Q: The target is a bacterial HMA domain-containing protein, with this sequence: MATLLLRFDELEPADVPRVEALLLEMPGVFGAVASAAEDCAEVDFEDDEVDIDRLIERVQDAGFQAHISG

The binder is a nanobody, numbered sequentially along its chain, and starts as: QVQLQESGGGLVQAGGSLRLSCAASGRTSSLFATGWFRQAPGKEREFVAAVGLVLGRTYYADSVKGRFTISRDNAKNTVFLQMNSLKPEDTAVYYCAGITSVVVRSDGDYWDYWGKGTQVTVSS

Predicted starting complex, target first:
């Protein structure tokens, strides 16, 4: 199991359910919790099978400005 | 650098409870999660629990769900592991660990900082 923190430039509260649903549709994702207050989402993957690049690409294709910051 | 220091280990009878603490110092703002691993003699180190420091979400290994509770103080410098309904198979050295990447993982090789460990012994 792994959990990835995604950062957004600006996540509106109204978009939270849509972002969570989008993330939950990704292969290997079994959980997604987004927060507009923190401009982020935590995405739960099955262990060792995390495709971070694919996940970010899907989120950006849906019109969100998302990135990994460390 | 981040320094992690565990406390609260000891000897307890089966069915009993212990509370472990992990105090973080140094560049603690670089941490994305703090968690606990454990290692019994002759066994591989295994993930126990973690708390994310951004959203406060908690994560548990299946073997401890419902018995252990991880939490943090308001300043996010101390993380606690409340261990209830302890069993002899919970006997291990418990390590506090910190991760600085934006990915919380159950594989300990991804965790950047480690405490020295604290012994928990559960007698039958």
């Amino acid at each position: 199991m792994a959990t990835l923190l995604l950062r957004f430039d600006e996540l509106e509260p109204a978009d939270v359910p849509r972002v969570e649903a989008l993330l939950l549709e990704m292969p290997g994702v079994f959980g997604a919790v987004a927060s507009a207050a923190e401009d982020c989402a935590e995405v739960d993957f099955e262990d060792d099978e995390v495709d971070i690049d694919r996940l970010i690409e899907r989120v950006q294709d849906a019109g969100f400005q998302a990135h990994i910051s460390g | 650098q981040v320094q992690l220091q565990e406390s609260g280990g000891g000897l307890v009878q089966a069915g009993g409870s212990l509370r472990l603490s992990c105090a973080a110092s140094g560049r603690t703002s670089s941490l994305f999660a703090t968690g606990w691993f454990r290692q019994a003699p002759g066994k591989e180190r295994e993930f126990v629990a973690a708390v994310g420091l951004v959203l406060g979400r908690t994560y548990y290994a299946d073997s401890v769900k419902g018995r252990f509770t991880i939490s943090r103080d308001n300043a996010k410098n101390t993380v606690f592991l409340q261990m209830n309904s302890l069993k002899p198979e919970d006997t291990a050295v418990y390590y506090c660990a910190g991760i600085t990447s934006v990915v919380v993982r159950s594989d300990g090789d991804y965790w950047d900082y480690w405490g020295k460990g604290t012994q928990v012994t559960v007698s039958s």

How does it sit on the target?

A: It has no reliable predicted placement. All structures here are computed, and every verdict on binding comes from a prediction of the interface rather than a measurement.

Q: Is valine 102 to aspartate, in CDR3, predicted to be deleterious to binding?

A: No, it is about neutral. Neither version settles into a clear pose, so the starting design remains the running best.

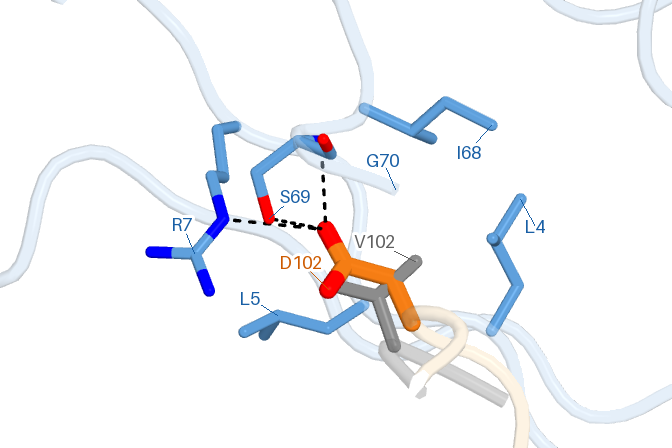
Valine 102 to aspartate near target Leu5, Arg7 and Ser69, with the old side chain gray, the new one orange and target residues blue. Here and below, any dashes link polar atoms that lie close in one sampled model; the text counts only contacts that most of the models share.

Q: Does tyrosine 59 to serine, in CDR2, improve predicted binding, or is it a liability?

A: It's a liability, and is dropped. An aromatic ring is lost, but without a dependable pose, contacts cannot explain the result.

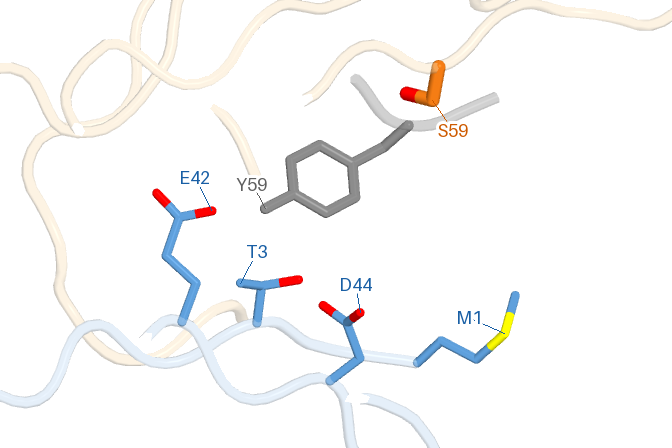
Tyrosine 59 to serine, with target Thr3, Glu42 and Asp44.

Q: Is the valine 103 to isoleucine candidate a stronger or weaker predicted binder than the running best?

A: Neither, about on par. This CDR3 side chain grows a little and the placement stays uncertain, so valine remains.

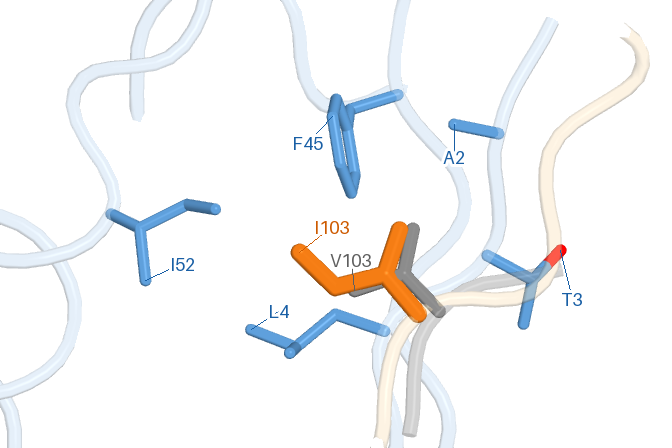
Valine 103 to isoleucine, with target Leu4, Phe45 and Ile52.

Q: Tell me whether arginine 57 to tyrosine leaves modelled binding better or worse.

A: Worse, so arginine stays. CDR2 loses a positive charge, which could matter against this acidic target, though neither pose is trustworthy.

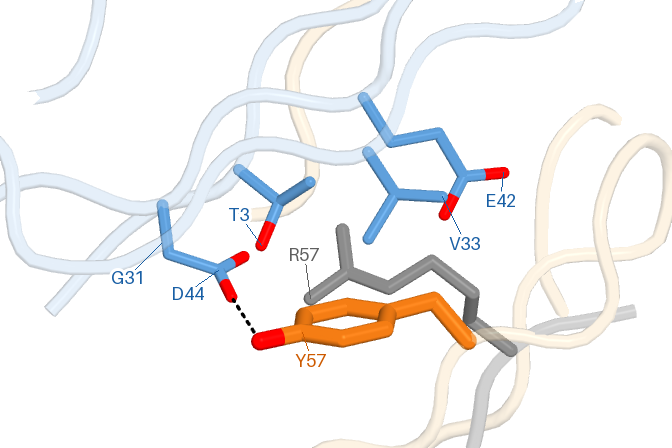
Arginine 57 to tyrosine, with target Val33, Glu42 and Asp44.

Q: Is the valine 104 to glutamine candidate expected to be a poorer binder?

A: No, an equivalent one. A polar side chain at this CDR3 position leaves the pose unresolved, and is not kept.

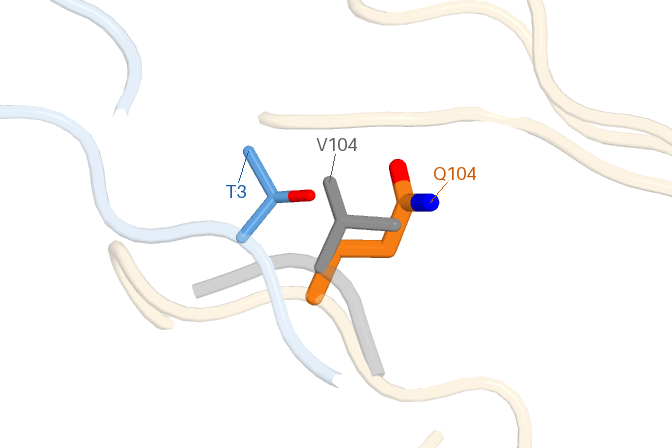
Valine 104 to glutamine, with target Thr3.

Q: If serine 106 to arginine went into CDR3, would the predicted complex be more or less stable?

A: More stable. A credible pose emerges, with Arg106 resting against target Met1. Its longer reach may help seat the loop. This candidate becomes the running best.

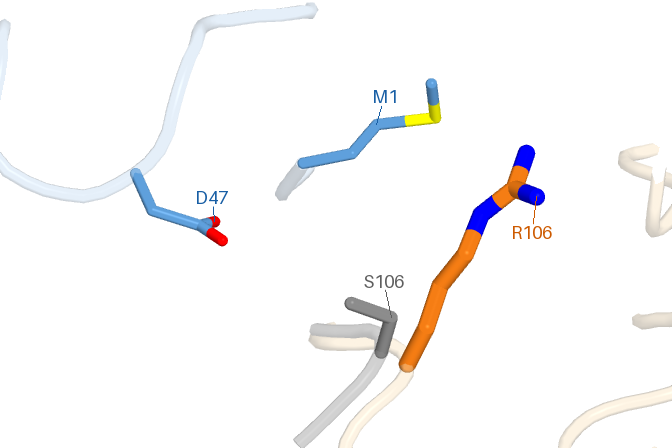
Serine 106 to arginine, with target Met1 and Asp47.

Q: Is valine 54 to arginine deleterious in the model?

A: Yes, and it is discarded. Val54 in CDR2 lies against target Leu5, and with arginine the pose becomes uncertain. A compact nonpolar group probably suits that leucine better than a long, charged one.

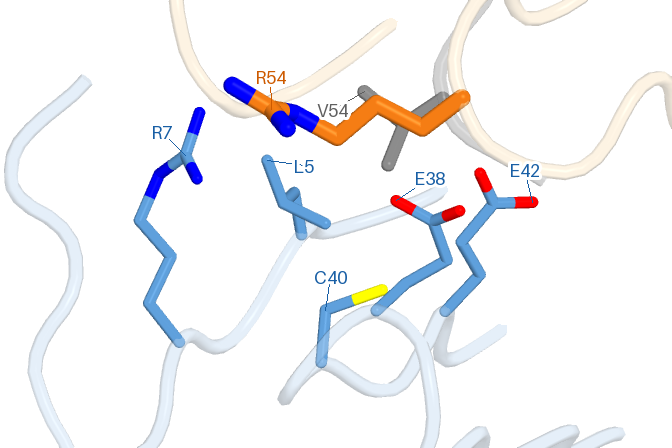
Valine 54 to arginine, with target Leu5, Arg7 and Glu38.

Q: Does serine 29 to aspartate help or hinder predicted binding?

A: Neither; it's neutral. This CDR1 position makes no consistent contact with the target in either form, and serine stays.

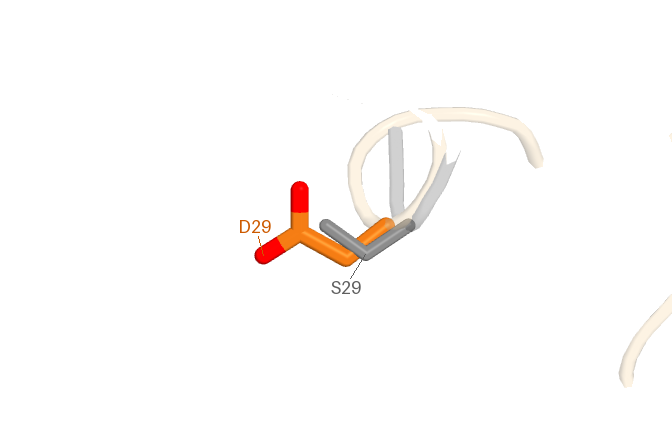
Serine 29 to aspartate, with no target residue close enough to draw.

Q: Is the leucine 55 to asparagine candidate predicted to bind more strongly or more weakly?

A: Far more weakly. Leu55 in CDR2 nestles against target Glu38, Cys40 and Glu42, while asparagine leaves no reliable pose. Leucine, which stays, probably covers the cysteine and the glutamates' carbon stems as a polar amide cannot.

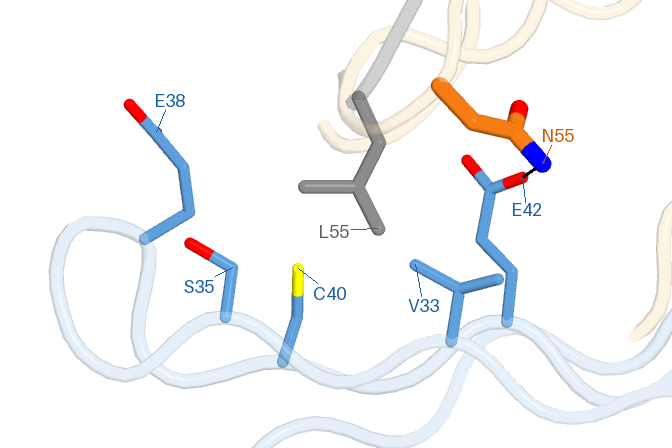
Leucine 55 to asparagine, with target Glu38, Cys40 and Glu42.

Q: Tell me whether arginine 57 to lysine makes expected binding better or worse.

A: Far worse, so it is not kept. Arg57 touches target Val33 and Glu42 and forms salt bridges with Glu42 and Asp44. Lysine retains the charge, yet the pose is no longer dependable. Arginine's broad guanidinium group may span these carboxylates in a way that neither lysine nor tyrosine can.

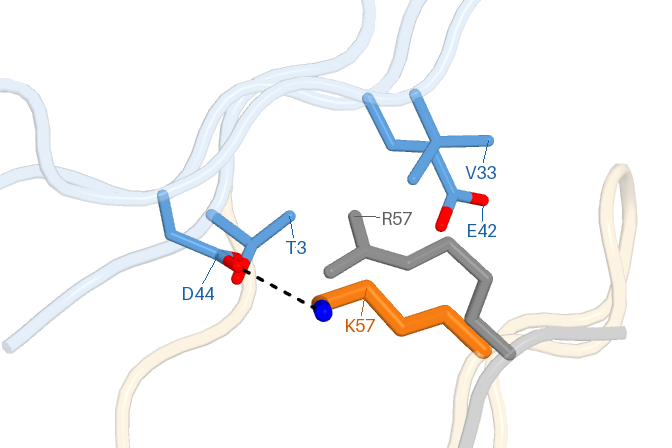
Arginine 57 to lysine, with target Val33, Glu42 and Asp44.

Q: Is the glycine 52 to leucine candidate a poorer binder in the predictions?

A: No, a far better one, and the new running best. Gly52 in CDR2 has no lasting contact, whereas leucine presses against target Thr3 and Glu42, apparently filling a gap. Nearby, binder Val54 gains contact with target Glu38, and Leu55 with target Ser35. Binder Tyr59 shifts its hydrogen bond from Glu42 to Thr3, and Arg106 loses its packing against Met1.

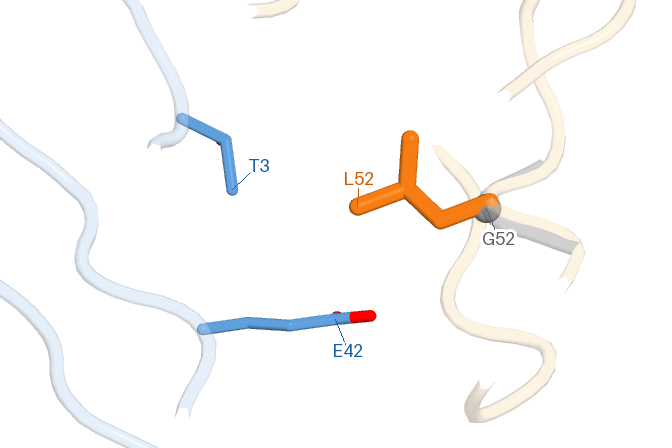
Glycine 52 to leucine, with target Thr3 and Glu42.

Q: With leucine 55 to alanine, would the modelled complex be more or less stable?

A: Far less stable, so leucine stays. It covers target Ser35, Glu38, Cys40 and Glu42, and alanine leaves the placement in doubt. Taken with the asparagine result, this suggests the position needs both bulk and nonpolar character.

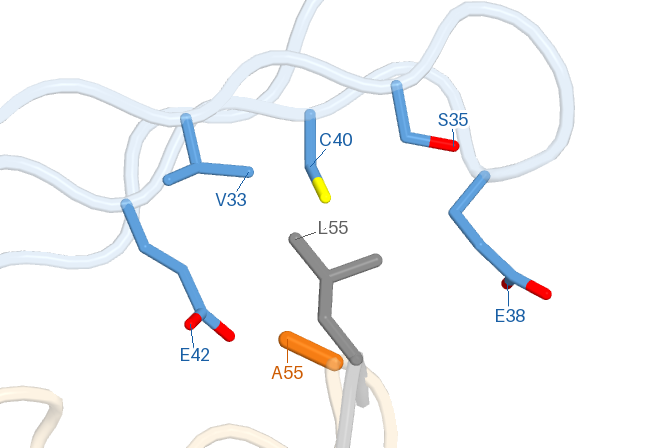
Leucine 55 to alanine, with the candidate laid onto the earlier pose beside target Ser35, Glu38, Cys40 and Glu42.

Q: Is leucine 52 to isoleucine deleterious to predicted binding?

A: Yes, and it is set aside. Both side chains meet target Thr3 and Glu42, and binder Leu55 and Arg57 even gain hydrogen bonds to Glu42. The contacts do not explain the decline, though branching closer to the backbone may fit less comfortably.

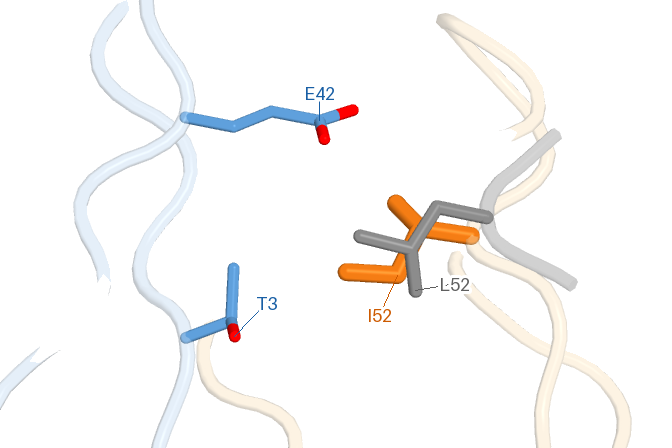
Leucine 52 to isoleucine, with target Thr3 and Glu42.

Q: On the current running best, does valine 102 to aspartate improve computed binding, or is it a liability?

A: It improves binding and is carried forward. Val102 contacts target Leu4 and Ile68 and forms a backbone hydrogen bond with Leu5. Aspartate keeps that bond and the Ile68 contact, rests against Ser69, and hydrogen-bonds to the backbone of Ser69 and Gly70. Binder positions 102 and 103 both lose contact with Leu4. The substitution was neutral earlier, so its value may depend on an already seated binder.

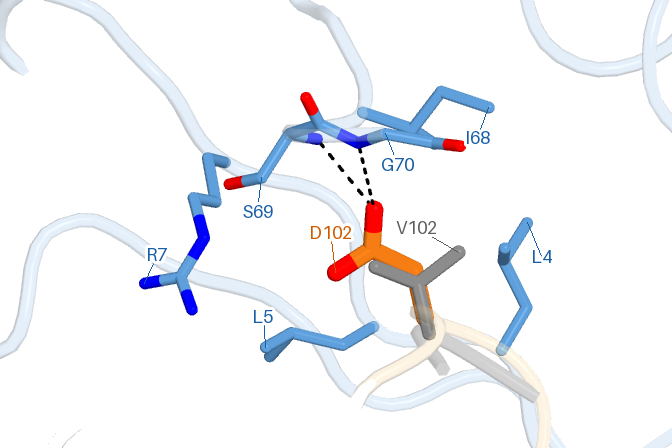
Valine 102 to aspartate, with target Leu5, Ile68, Ser69 and Gly70.

Q: In this background, is the leucine 55 to asparagine candidate a stronger or weaker predicted binder?

A: Far weaker, and it is dropped. Asparagine trades leucine's packing for a hydrogen bond to target Glu42. Binder Leu52 loses target Thr3 and Glu42, and Val54 loses Glu38. New contacts from binder Tyr59 to target Thr3, Asp102 to Ser69, and Val103 to target Ile52 do not compensate. Leu55 seems to support its CDR2 neighbours too.

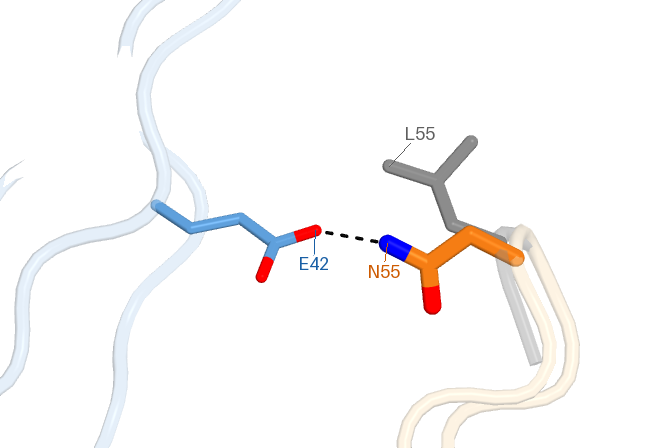
Leucine 55 to asparagine, with the old binder laid onto the new pose beside target Glu42.

Q: Tell me whether arginine 106 to asparagine leaves predicted binding better or worse.

A: Worse, so arginine stays. Either residue only grazes target Met1, and binder Arg105 gains a contact with target Ala2, so contacts offer little explanation. Arginine outdoes both serine and asparagine here, perhaps through its charge near an acidic target.

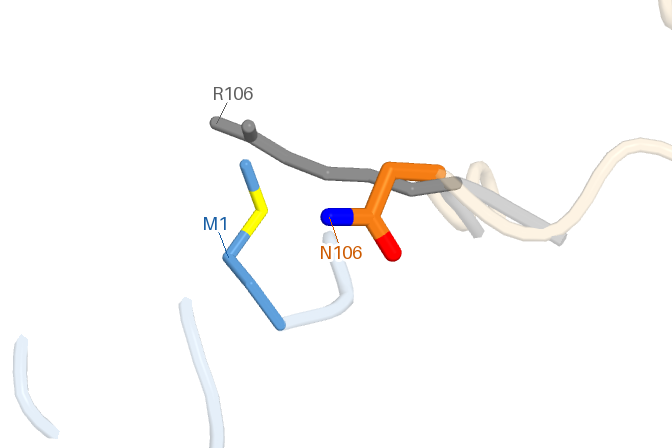
Arginine 106 to asparagine, with target Met1.

Q: Is the valine 104 to methionine candidate expected to be a poorer binder?

A: No, a better one, and it becomes the running best. Both residues form a backbone hydrogen bond with target Thr3. Binder Tyr59 gains packing against target Asp44, while Val103 loses contact with target Phe45. Methionine adds no contact of its own, so the benefit may be indirect.

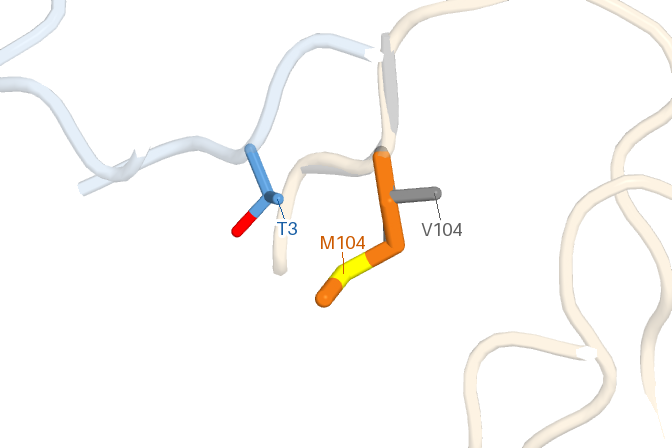
Valine 104 to methionine, with target Thr3.

Q: Which design is best overall?

A: The one combining glycine 52 to leucine, valine 102 to aspartate, valine 104 to methionine and serine 106 to arginine. It has a confidently modelled interface and is predicted to bind far better than the start.

Its sequence is: QVQLQESGGGLVQAGGSLRLSCAASGRTSSLFATGWFRQAPGKEREFVAAVLLVLGRTYYADSVKGRFTISRDNAKNTVFLQMNSLKPEDTAVYYCAGITSDVMRRDGDYWDYWGKGTQVTVSS

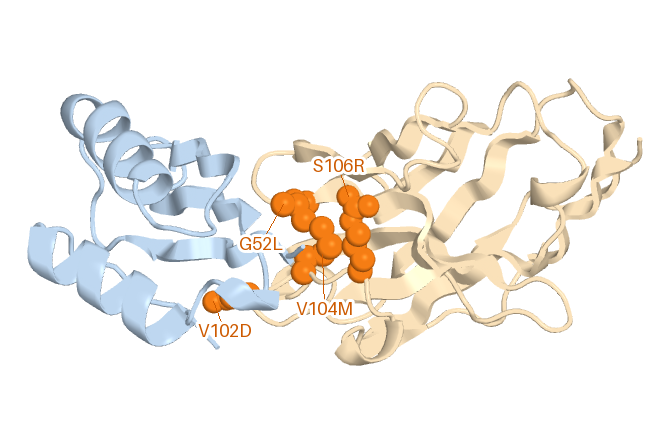
The whole final complex, with the target pale blue, the binder pale orange and the side chains that differ from the start as orange spheres.

Q: What does this target want from a binder?

A: The predictions favor nonpolar packing across the target's strands, bordered by well-placed polar groups. In CDR2, that means leucine at 52 against target Thr3 and Glu42, compact valine at 54 against Leu5 and Glu38, and leucine at 55 over Cys40 and its neighbours. They favor arginine at 57, pairing with target Glu42 and Asp44, and tyrosine at 59, hydrogen-bonding to Thr3 and Asp44.

In CDR3, they favor aspartate at 102 and methionine at 104, whose backbones bond to target Leu5 and Thr3. In the final model, Asp102 also hydrogen-bonds to target Ser69 and forms a salt bridge with Arg7. Arginine is preferred at 106 despite little direct contact. Binder Phe32 on target Leu5 and binder Arg105 paired with target Asp47 complete the interface, though neither is varied.

The predictions disfavor shrinking Leu55 or making it polar, putting arginine at 54, and cutting Tyr59 down to serine. Even conservative swaps, such as lysine at 57 or isoleucine at 52, weaken modelled binding, which suggests that shape matters here as well as charge and hydrophobicity.